Mutations in a nanobody against a DUF2158 protein

The target was a DUF2158 domain-containing protein from Burkholderiaceae.

Target sequence: MTATTSQQEQQGDIVPHTTPYQTGDVFRLKSGGRPMTATWVGPVAFAPGIWLICEWFDASGKPQQGMFDAATLEPIVHA

Starting nanobody, numbered sequentially rather than by an antibody scheme: DVQLQASGGGSVQAGGSLRLSCVASQNIDSLLAMGWYRQVPGSQRERVALIAGGNTDYAGSVEGRFTISRDNAKNSIYLQMNNLKPEDSAVYYCRAYTPESYWGQGTQVTVSS

Structure prediction before any mutation:
């Protein structure tokens, strides 16, 4: 099922995207780990690439945050 | 590890101003980003301001009233807080990001009406 989701013009197929990383998206580390929600996306000082601040809850239910190179993350596909 | 020391909190009347400072233990030129967070009892810490890559970002509730800045020579960032409101009362924390992140100790800001 590619759709690709909530389609607007055509199937499903072509939805214009200007950035692949958006606040509200969910990721995990490629090395493994729990899901994390992006709350900030942008460049940083002194390092290349796109970086994210992500939030998650630890095992005791406390909120946590970290900053991650987008290259270390993979998106979590719904369903 | 990065050690951070925040200061400048205190009590002011609504409409007043405060300036928070945060000094880092290493050259802030090597850090990815720095920022200020705040927490009221019973709530999560929320990001108030971030400075990264020459850019700044603010929570909507403080935009136009708070300004984050950095001084590389002093290894410091600052948060200038103007037109303070009672809802700005919180413990404010400085944070620095390498690939890991580090917190400073909090400094209390209390705004009385």
């Amino acid at each position: 099922m590619t759709a690709t989701t909530s389609q607007q013009e055509q199937q499903g197929d072509i939805v214009p995207h200007t950035t692949p990383y958006q606040t509200g998206d969910v990721f995990r580390l490629k090395s493994g780990g729990r899901p994390m929600t992006a709350t900030w996306v942008g460049p940083v000082a002194f390092a290349p690439g796109i970086w994210l601040i992500c939030e998650w809850f630890d095992a005791s239910g406390k909120p946590q945050q970290g900053m991650f190179d987008a290259a270390t993350l993979e998106p979590i596909v719904h369903a | 590890d990065v050690q951070l020391q925040a200061s400048g909190g205190g009590s002011v009347q609504a409409g007043g101003s405060l300036r928070l400072s945060c000094v880092a233990s290493q050259n802030i030129d090597s850090l990815l980003a720095m920022g200020w967070y705040r927490q009221v009892p019973g709530s999560q810490r929320e990001r108030v301001a971030l400075i990264a890559g020459g850019n700044t970002d603010y929570a909507g509730s403080v935009e136009g009233r708070f300004t984050i800045s950095r001084d590389n020579a002093k290894n410091s960032i600052y948060l200038q807080m103007n037109n303070l409101k009672p809802e700005d009362s919180a413990v404010y924390y400085c944070r620095a990001y390498t690939p890991e992140s580090y917190w400073g100790q909090g400094t209390q800001v209390t705004v009385s009406s």

Nothing was measured in the laboratory; all structures and effects on binding were computed.

1. The starting nanobody, the first parent, received G53Y and D57I in CDR2 and P99F in CDR3. D57 had rested against target W40, while G53 had grazed target P43, V44 and A45, and P99 target M67. Together the mutations yielded a looser predicted binder, and the parent was kept. No reliable pose emerged to show which mutation was responsible.

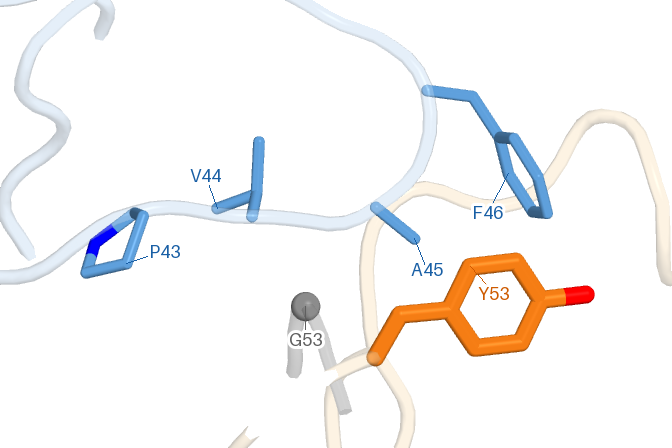
G53Y overlaid on the parent's pose near target residues P43 to F46, with the old side chain gray, the new one orange and the target blue. In every panel, a dashed line is a polar contact in that particular model; a bond that most other predictions lack is treated as absent in the text.

2. L50I altered a CDR2 leucine that lay against target W40 and I53. The variant was predicted to bind worse and could not be placed with confidence. Since isoleucine is similarly hydrophobic but branches nearer the backbone, shape probably mattered here.

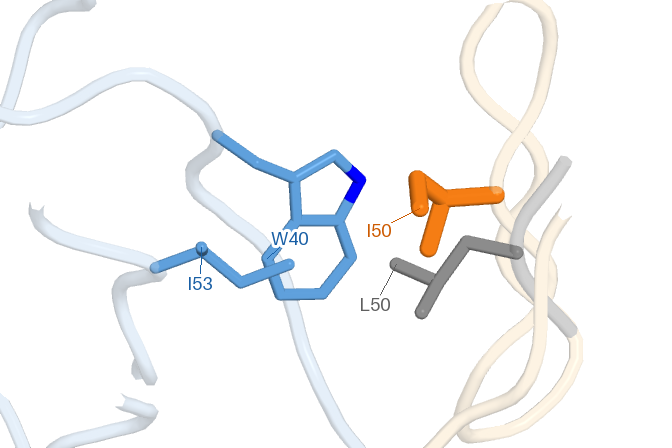
L50I beside target W40 and I53.

3. S101A removed a hydroxyl from a CDR3 residue that only brushed target Q65. Predicted affinity stayed about level, and the mutation was not retained. Alanine made the same marginal contact, suggesting that the hydroxyl contributed little.

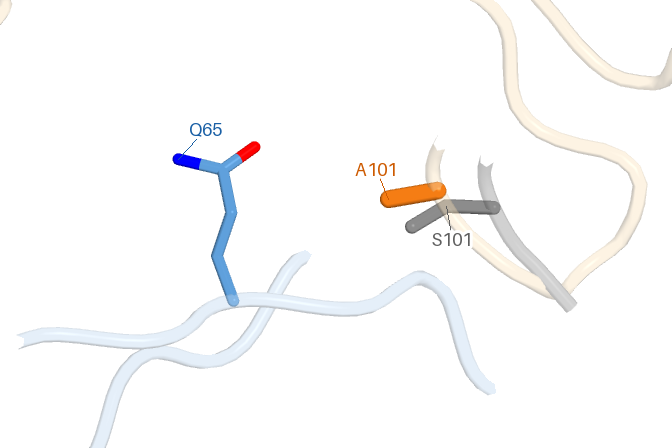
S101A beside target Q65.

4. S30R and L31I changed CDR1, where both old residues had lightly touched target F46, and L31 also target A45. The consequence was strengthened binding in the model, and this design became the parent. R30 packed against target F46, I31 stayed peripheral, and binder P99 settled onto target M67. Arginine's long side chain may have helped by covering the aromatic ring, although neither mutation was tested alone.

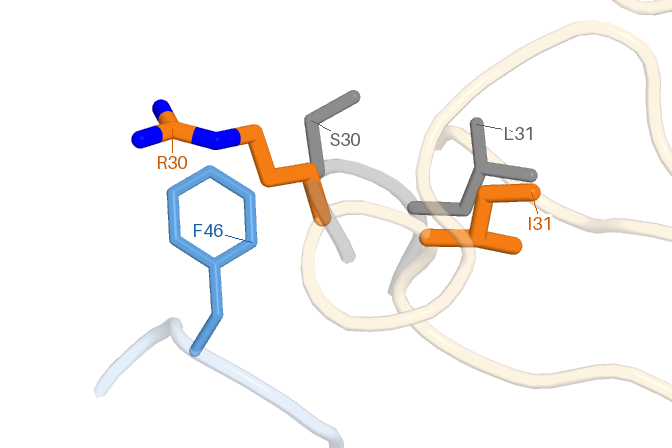
S30R and L31I near target F46.

5. Y97F changed a CDR3 tyrosine that contacted target I53 and M67 and hydrogen-bonded to target Q65. It yielded a tighter predicted binder and was carried forward. F97 kept both hydrophobic contacts without the hydrogen bond, and binder Y37 gained packing against target Q65. The ring apparently suited this nonpolar patch better without a hydroxyl to accommodate.

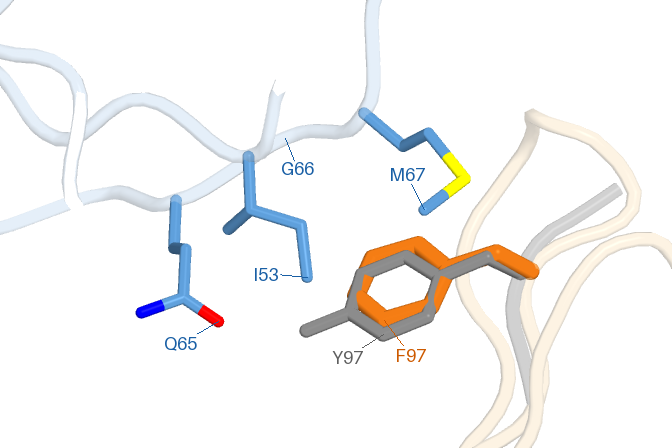
Y97F with target I53, Q65, G66 and M67.

6. G53I and P99S replaced a glycine that skimmed target V44 and A45 and a proline that sat against target W51 and M67. The variant was predicted to bind far worse and had no dependable pose. Crowding of the target loop, loss of the proline's packing, or both could have been responsible.

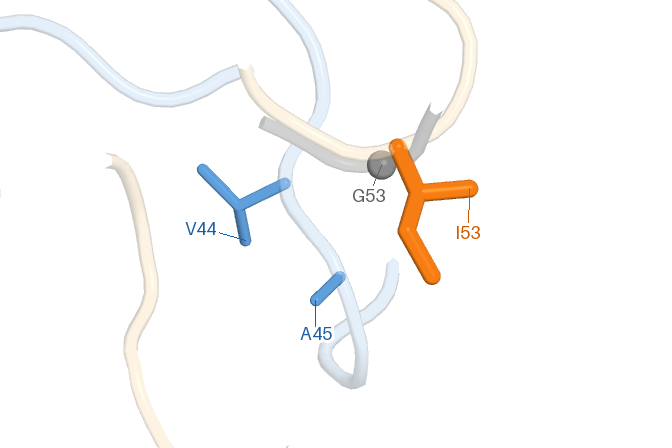
G53I near target V44 and A45.

7. G53S alone replaced the same glycine at the edge of target V44 and A45. Computed affinity was essentially flat, so the parent stood. Serine packed against target P43 and V44, suggesting room for a small side chain, though without evident benefit.

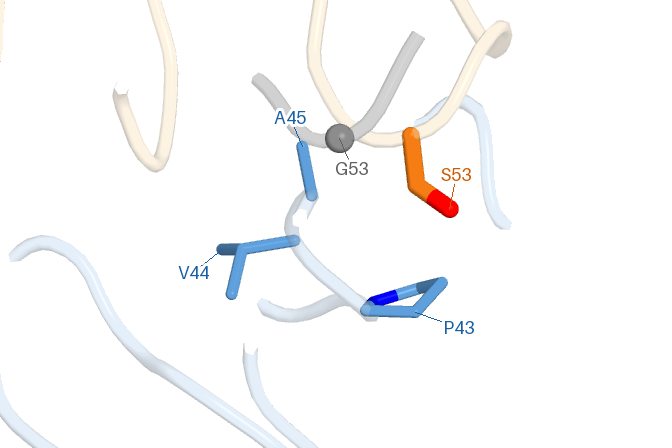
G53S near target P43, V44 and A45.

8. R30S and I31L restored the original CDR1, and G54D added an acid to CDR2. R30 had leaned on target F46, I31 had grazed target A45 and F46, and G54 had made no steady contact. The result was greatly weakened predicted binding. S30 scarcely reached target F46, L31 stayed marginal, and binder Y37 lost its packing on target Q65. Those losses may have contributed, but D54, despite lacking steady contact, could also have strained its loop.

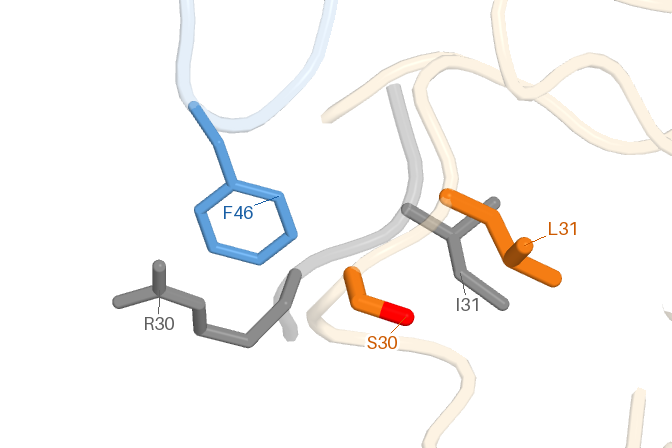
R30S and I31L near target F46.

9. L32P, D57S and F97D altered all three CDRs. L32 had contacted target V44, F46, W51 and M67 and shared a backbone hydrogen bond with target A45; D57 had touched target W40, and F97 target I53 and M67. The combination yielded a far looser predicted binder with no credible pose. Proline cannot donate a backbone hydrogen bond and aspartate suits nonpolar surfaces poorly, so either might have disrupted the interface.

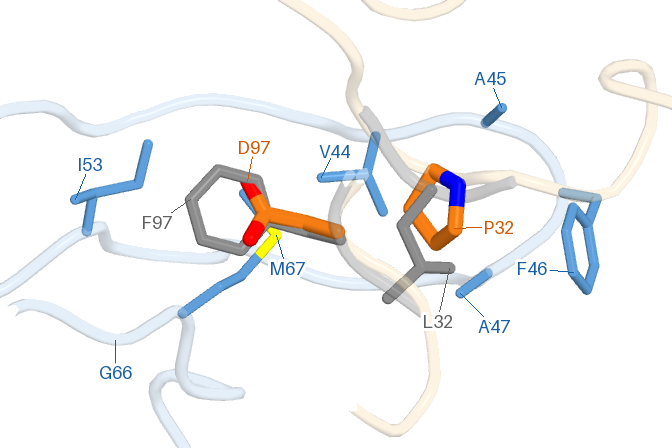
L32P and F97D overlaid on the parent's pose, with target V44 to A47, I53 and M67.

10. R95D and F97V changed CDR3, where R95 had hydrogen-bonded to target Q65 and F97 had covered target I53 and M67. The variant was expected to bind far worse, and its placement was uncertain. Aspartate lacks arginine's reach and hydrogen-bond donors, and valine offers less surface than phenylalanine; both plausibly contributed.

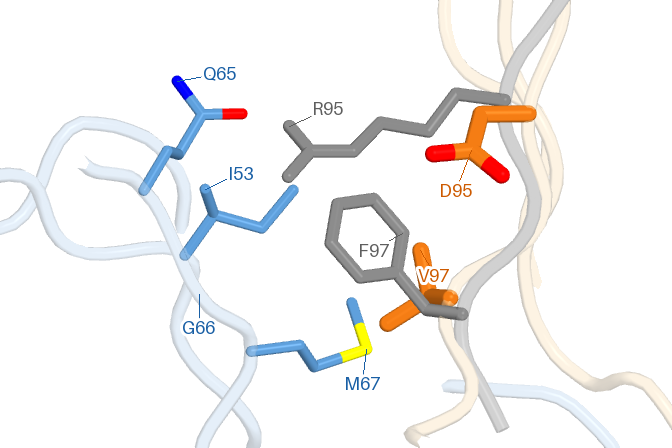
R95D and F97V overlaid on the parent's pose, with target I53, Q65, G66 and M67.

11. L50R, D57L and F97A replaced residues that had packed, respectively, against target W40 and I53, W40 alone, and I53 and M67. Predicted affinity fell sharply, and no pose was trustworthy. A charge on the hydrophobic surface and removal of the ring were likely liabilities, though the three effects could not be separated.

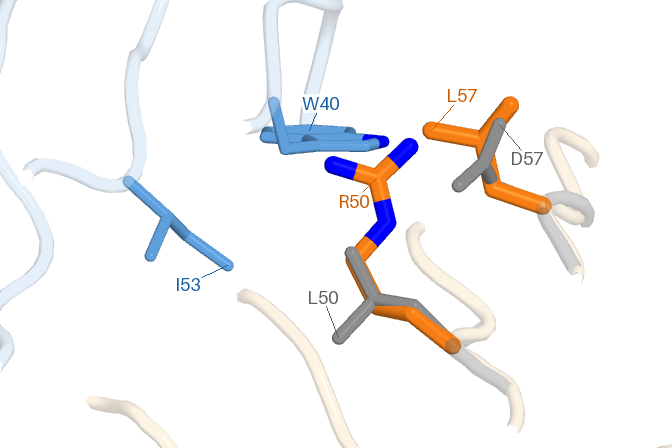
L50R and D57L overlaid on the parent's pose, with target W40 and I53.

12. L32Y in CDR1 was combined with G53S and N55D in CDR2. L32 had nestled among target V44, F46, W51 and M67, while G53 had brushed target V44 and A45, and N55 target P43. Modelled binding strengthened, making this design the parent. Y32 kept leucine's contacts, including the backbone bond to target A45, and also reached target A47. S53 packed against target P43 and V44, and D55 stayed peripheral. Binder A33 and A52 lost contact with target M67 and V44, respectively, a cost that tyrosine's wider coverage may have outweighed.

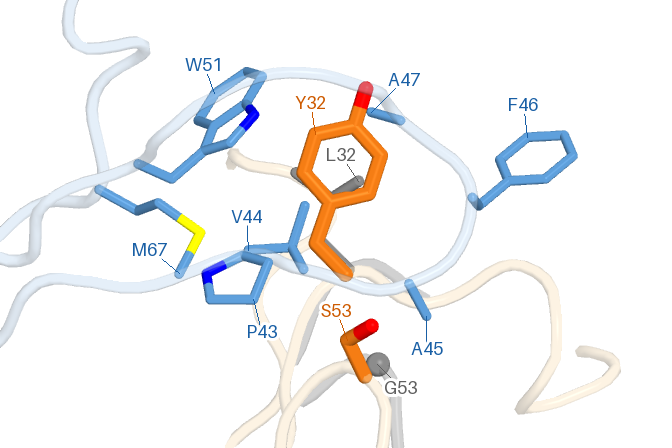
L32Y and G53S with target P43 to A47, W51 and M67.

13. S53L and F97I replaced the serine against target P43 and V44 and the ring against target I53 and M67. They yielded a much looser predicted binder that could not be reliably positioned. Leucine may have been too bulky beside the loop, or isoleucine a poor substitute for a flat ring.

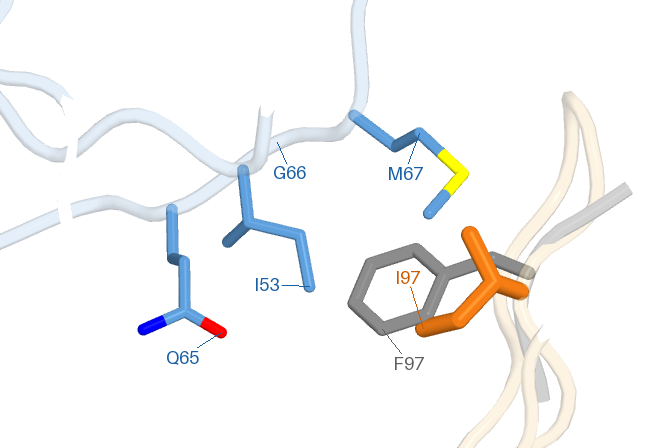
F97I overlaid on the parent's pose, with target I53, Q65, G66 and M67.

14. D57Y replaced the CDR2 aspartate lying against target W40. The variant was predicted to bind far worse. Tyrosine still packed against that tryptophan, so the contacts did not explain the loss.

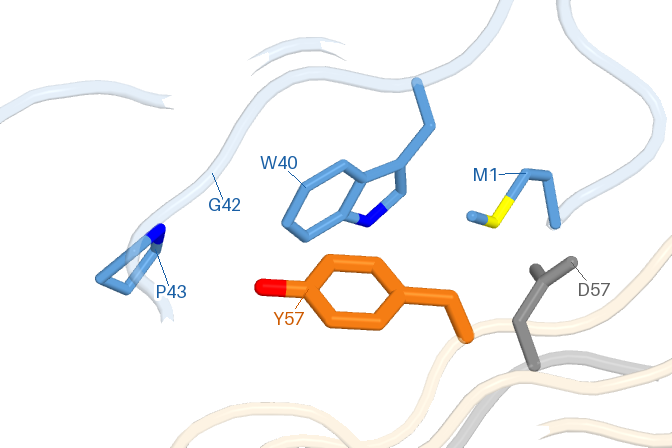
D57Y with target M1, W40, G42 and P43.

15. Y32L reverted the tyrosine that spanned target V44, F46, A47, W51 and M67. Computed affinity went down. Leucine kept the backbone bond but lost target F46 and A47, while binder A33, A52 and F97 gained contacts with target M67, V44 and G66, respectively. This single reversion isolated a benefit of tyrosine, probably its longer reach along the target loop.

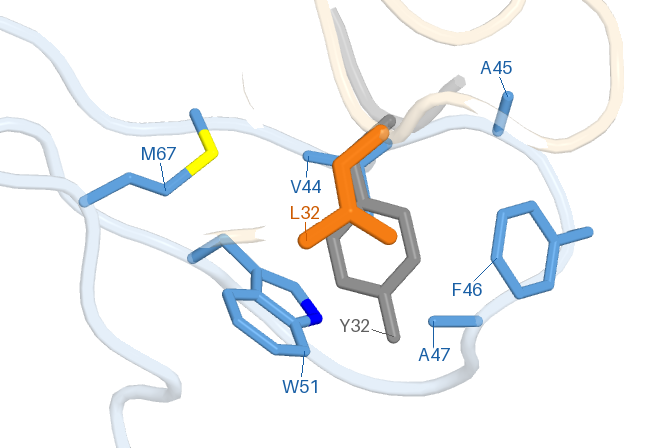
Y32L with target V44 to A47, W51 and M67.

16. I31L and S53T changed an isoleucine that grazed target A45 and the serine against target P43 and V44. The consequence was much weaker predicted binding. L31 remained marginal, and T53 hydrogen-bonded to the backbone of target V44 and A45, but binder Y32 lost its backbone bond to A45. Threonine may have disturbed the pairing of CDR1 with that loop, although I31L could not be excluded.

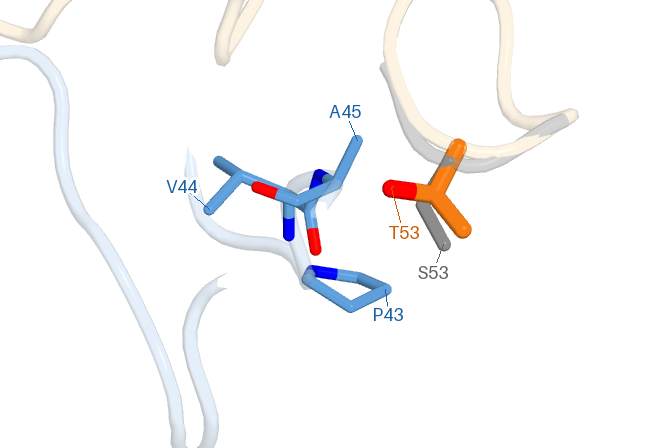
S53T near target P43, V44 and A45.

17. Y32G, D55S and F97Y were introduced together. Y32 had bridged the target's V44 to A47 loop, W51 and M67; D55 had skimmed target P43; and F97 had covered target I53 and M67. The mutations yielded a far looser predicted binder without a convincing pose. Losing the ring at position 32 and restoring the hydroxyl at 97 probably both hurt, consistent with designs 15 and 5.

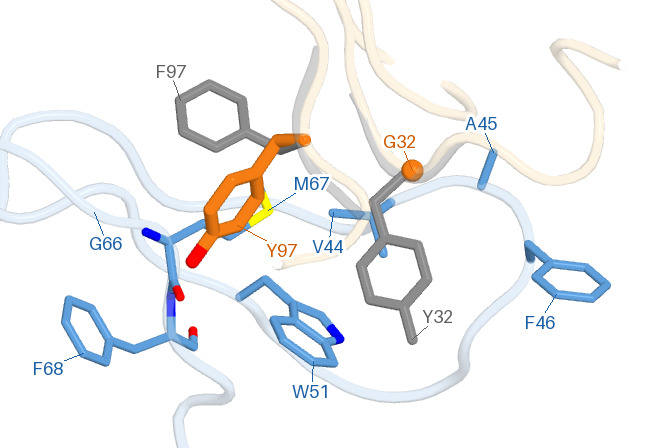
Y32G and F97Y overlaid on the parent's pose, with target V44 to F46, W51 and G66 to F68.

Design 12 was the best overall, carrying S30R, L31I, L32Y, G53S, N55D and Y97F. It was predicted to bind far better than the starting nanobody, with moderate confidence in its modelled interface.

Final sequence: DVQLQASGGGSVQAGGSLRLSCVASQNIDRIYAMGWYRQVPGSQRERVALIASGDTDYAGSVEGRFTISRDNAKNSIYLQMNNLKPEDSAVYYCRAFTPESYWGQGTQVTVSS

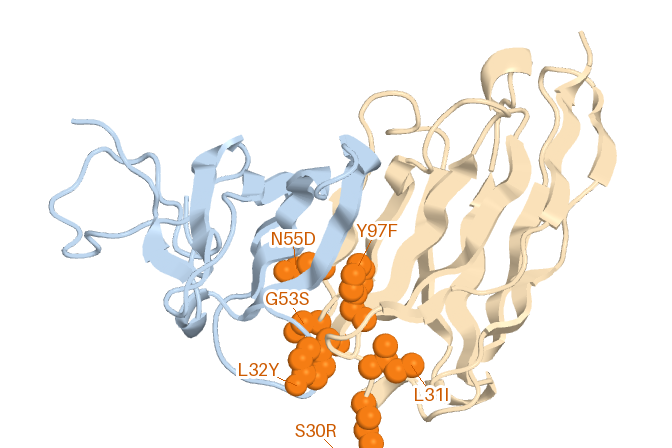
The final complex, with the target pale blue, the binder pale orange and side chains that differ from the start as orange spheres.

The predictions favored two aromatic residues on the target's hydrophobic surface, each supported by a single mutation. Tyrosine at binder position 32 covered the target's V44 to A47 loop, W51 and M67 while keeping a backbone bond to A45, and phenylalanine at 97 covered target I53 and M67. Beside target W40, leucine was preferred to isoleucine at binder position 50, and aspartate to tyrosine at 57.

Less directly supported were binder R30 against target F46, P99 against target W51 and M67, and R95 bonded to target Q65. Framework residues Y37, Q44 and R47 met target Q65, P63 and T39, respectively, but were never varied. The predictions also favored glycine or serine at binder position 53 and a ring at 97: every design with a larger residue at 53 or a nonaromatic one at 97 fared worse, although each carried other mutations too.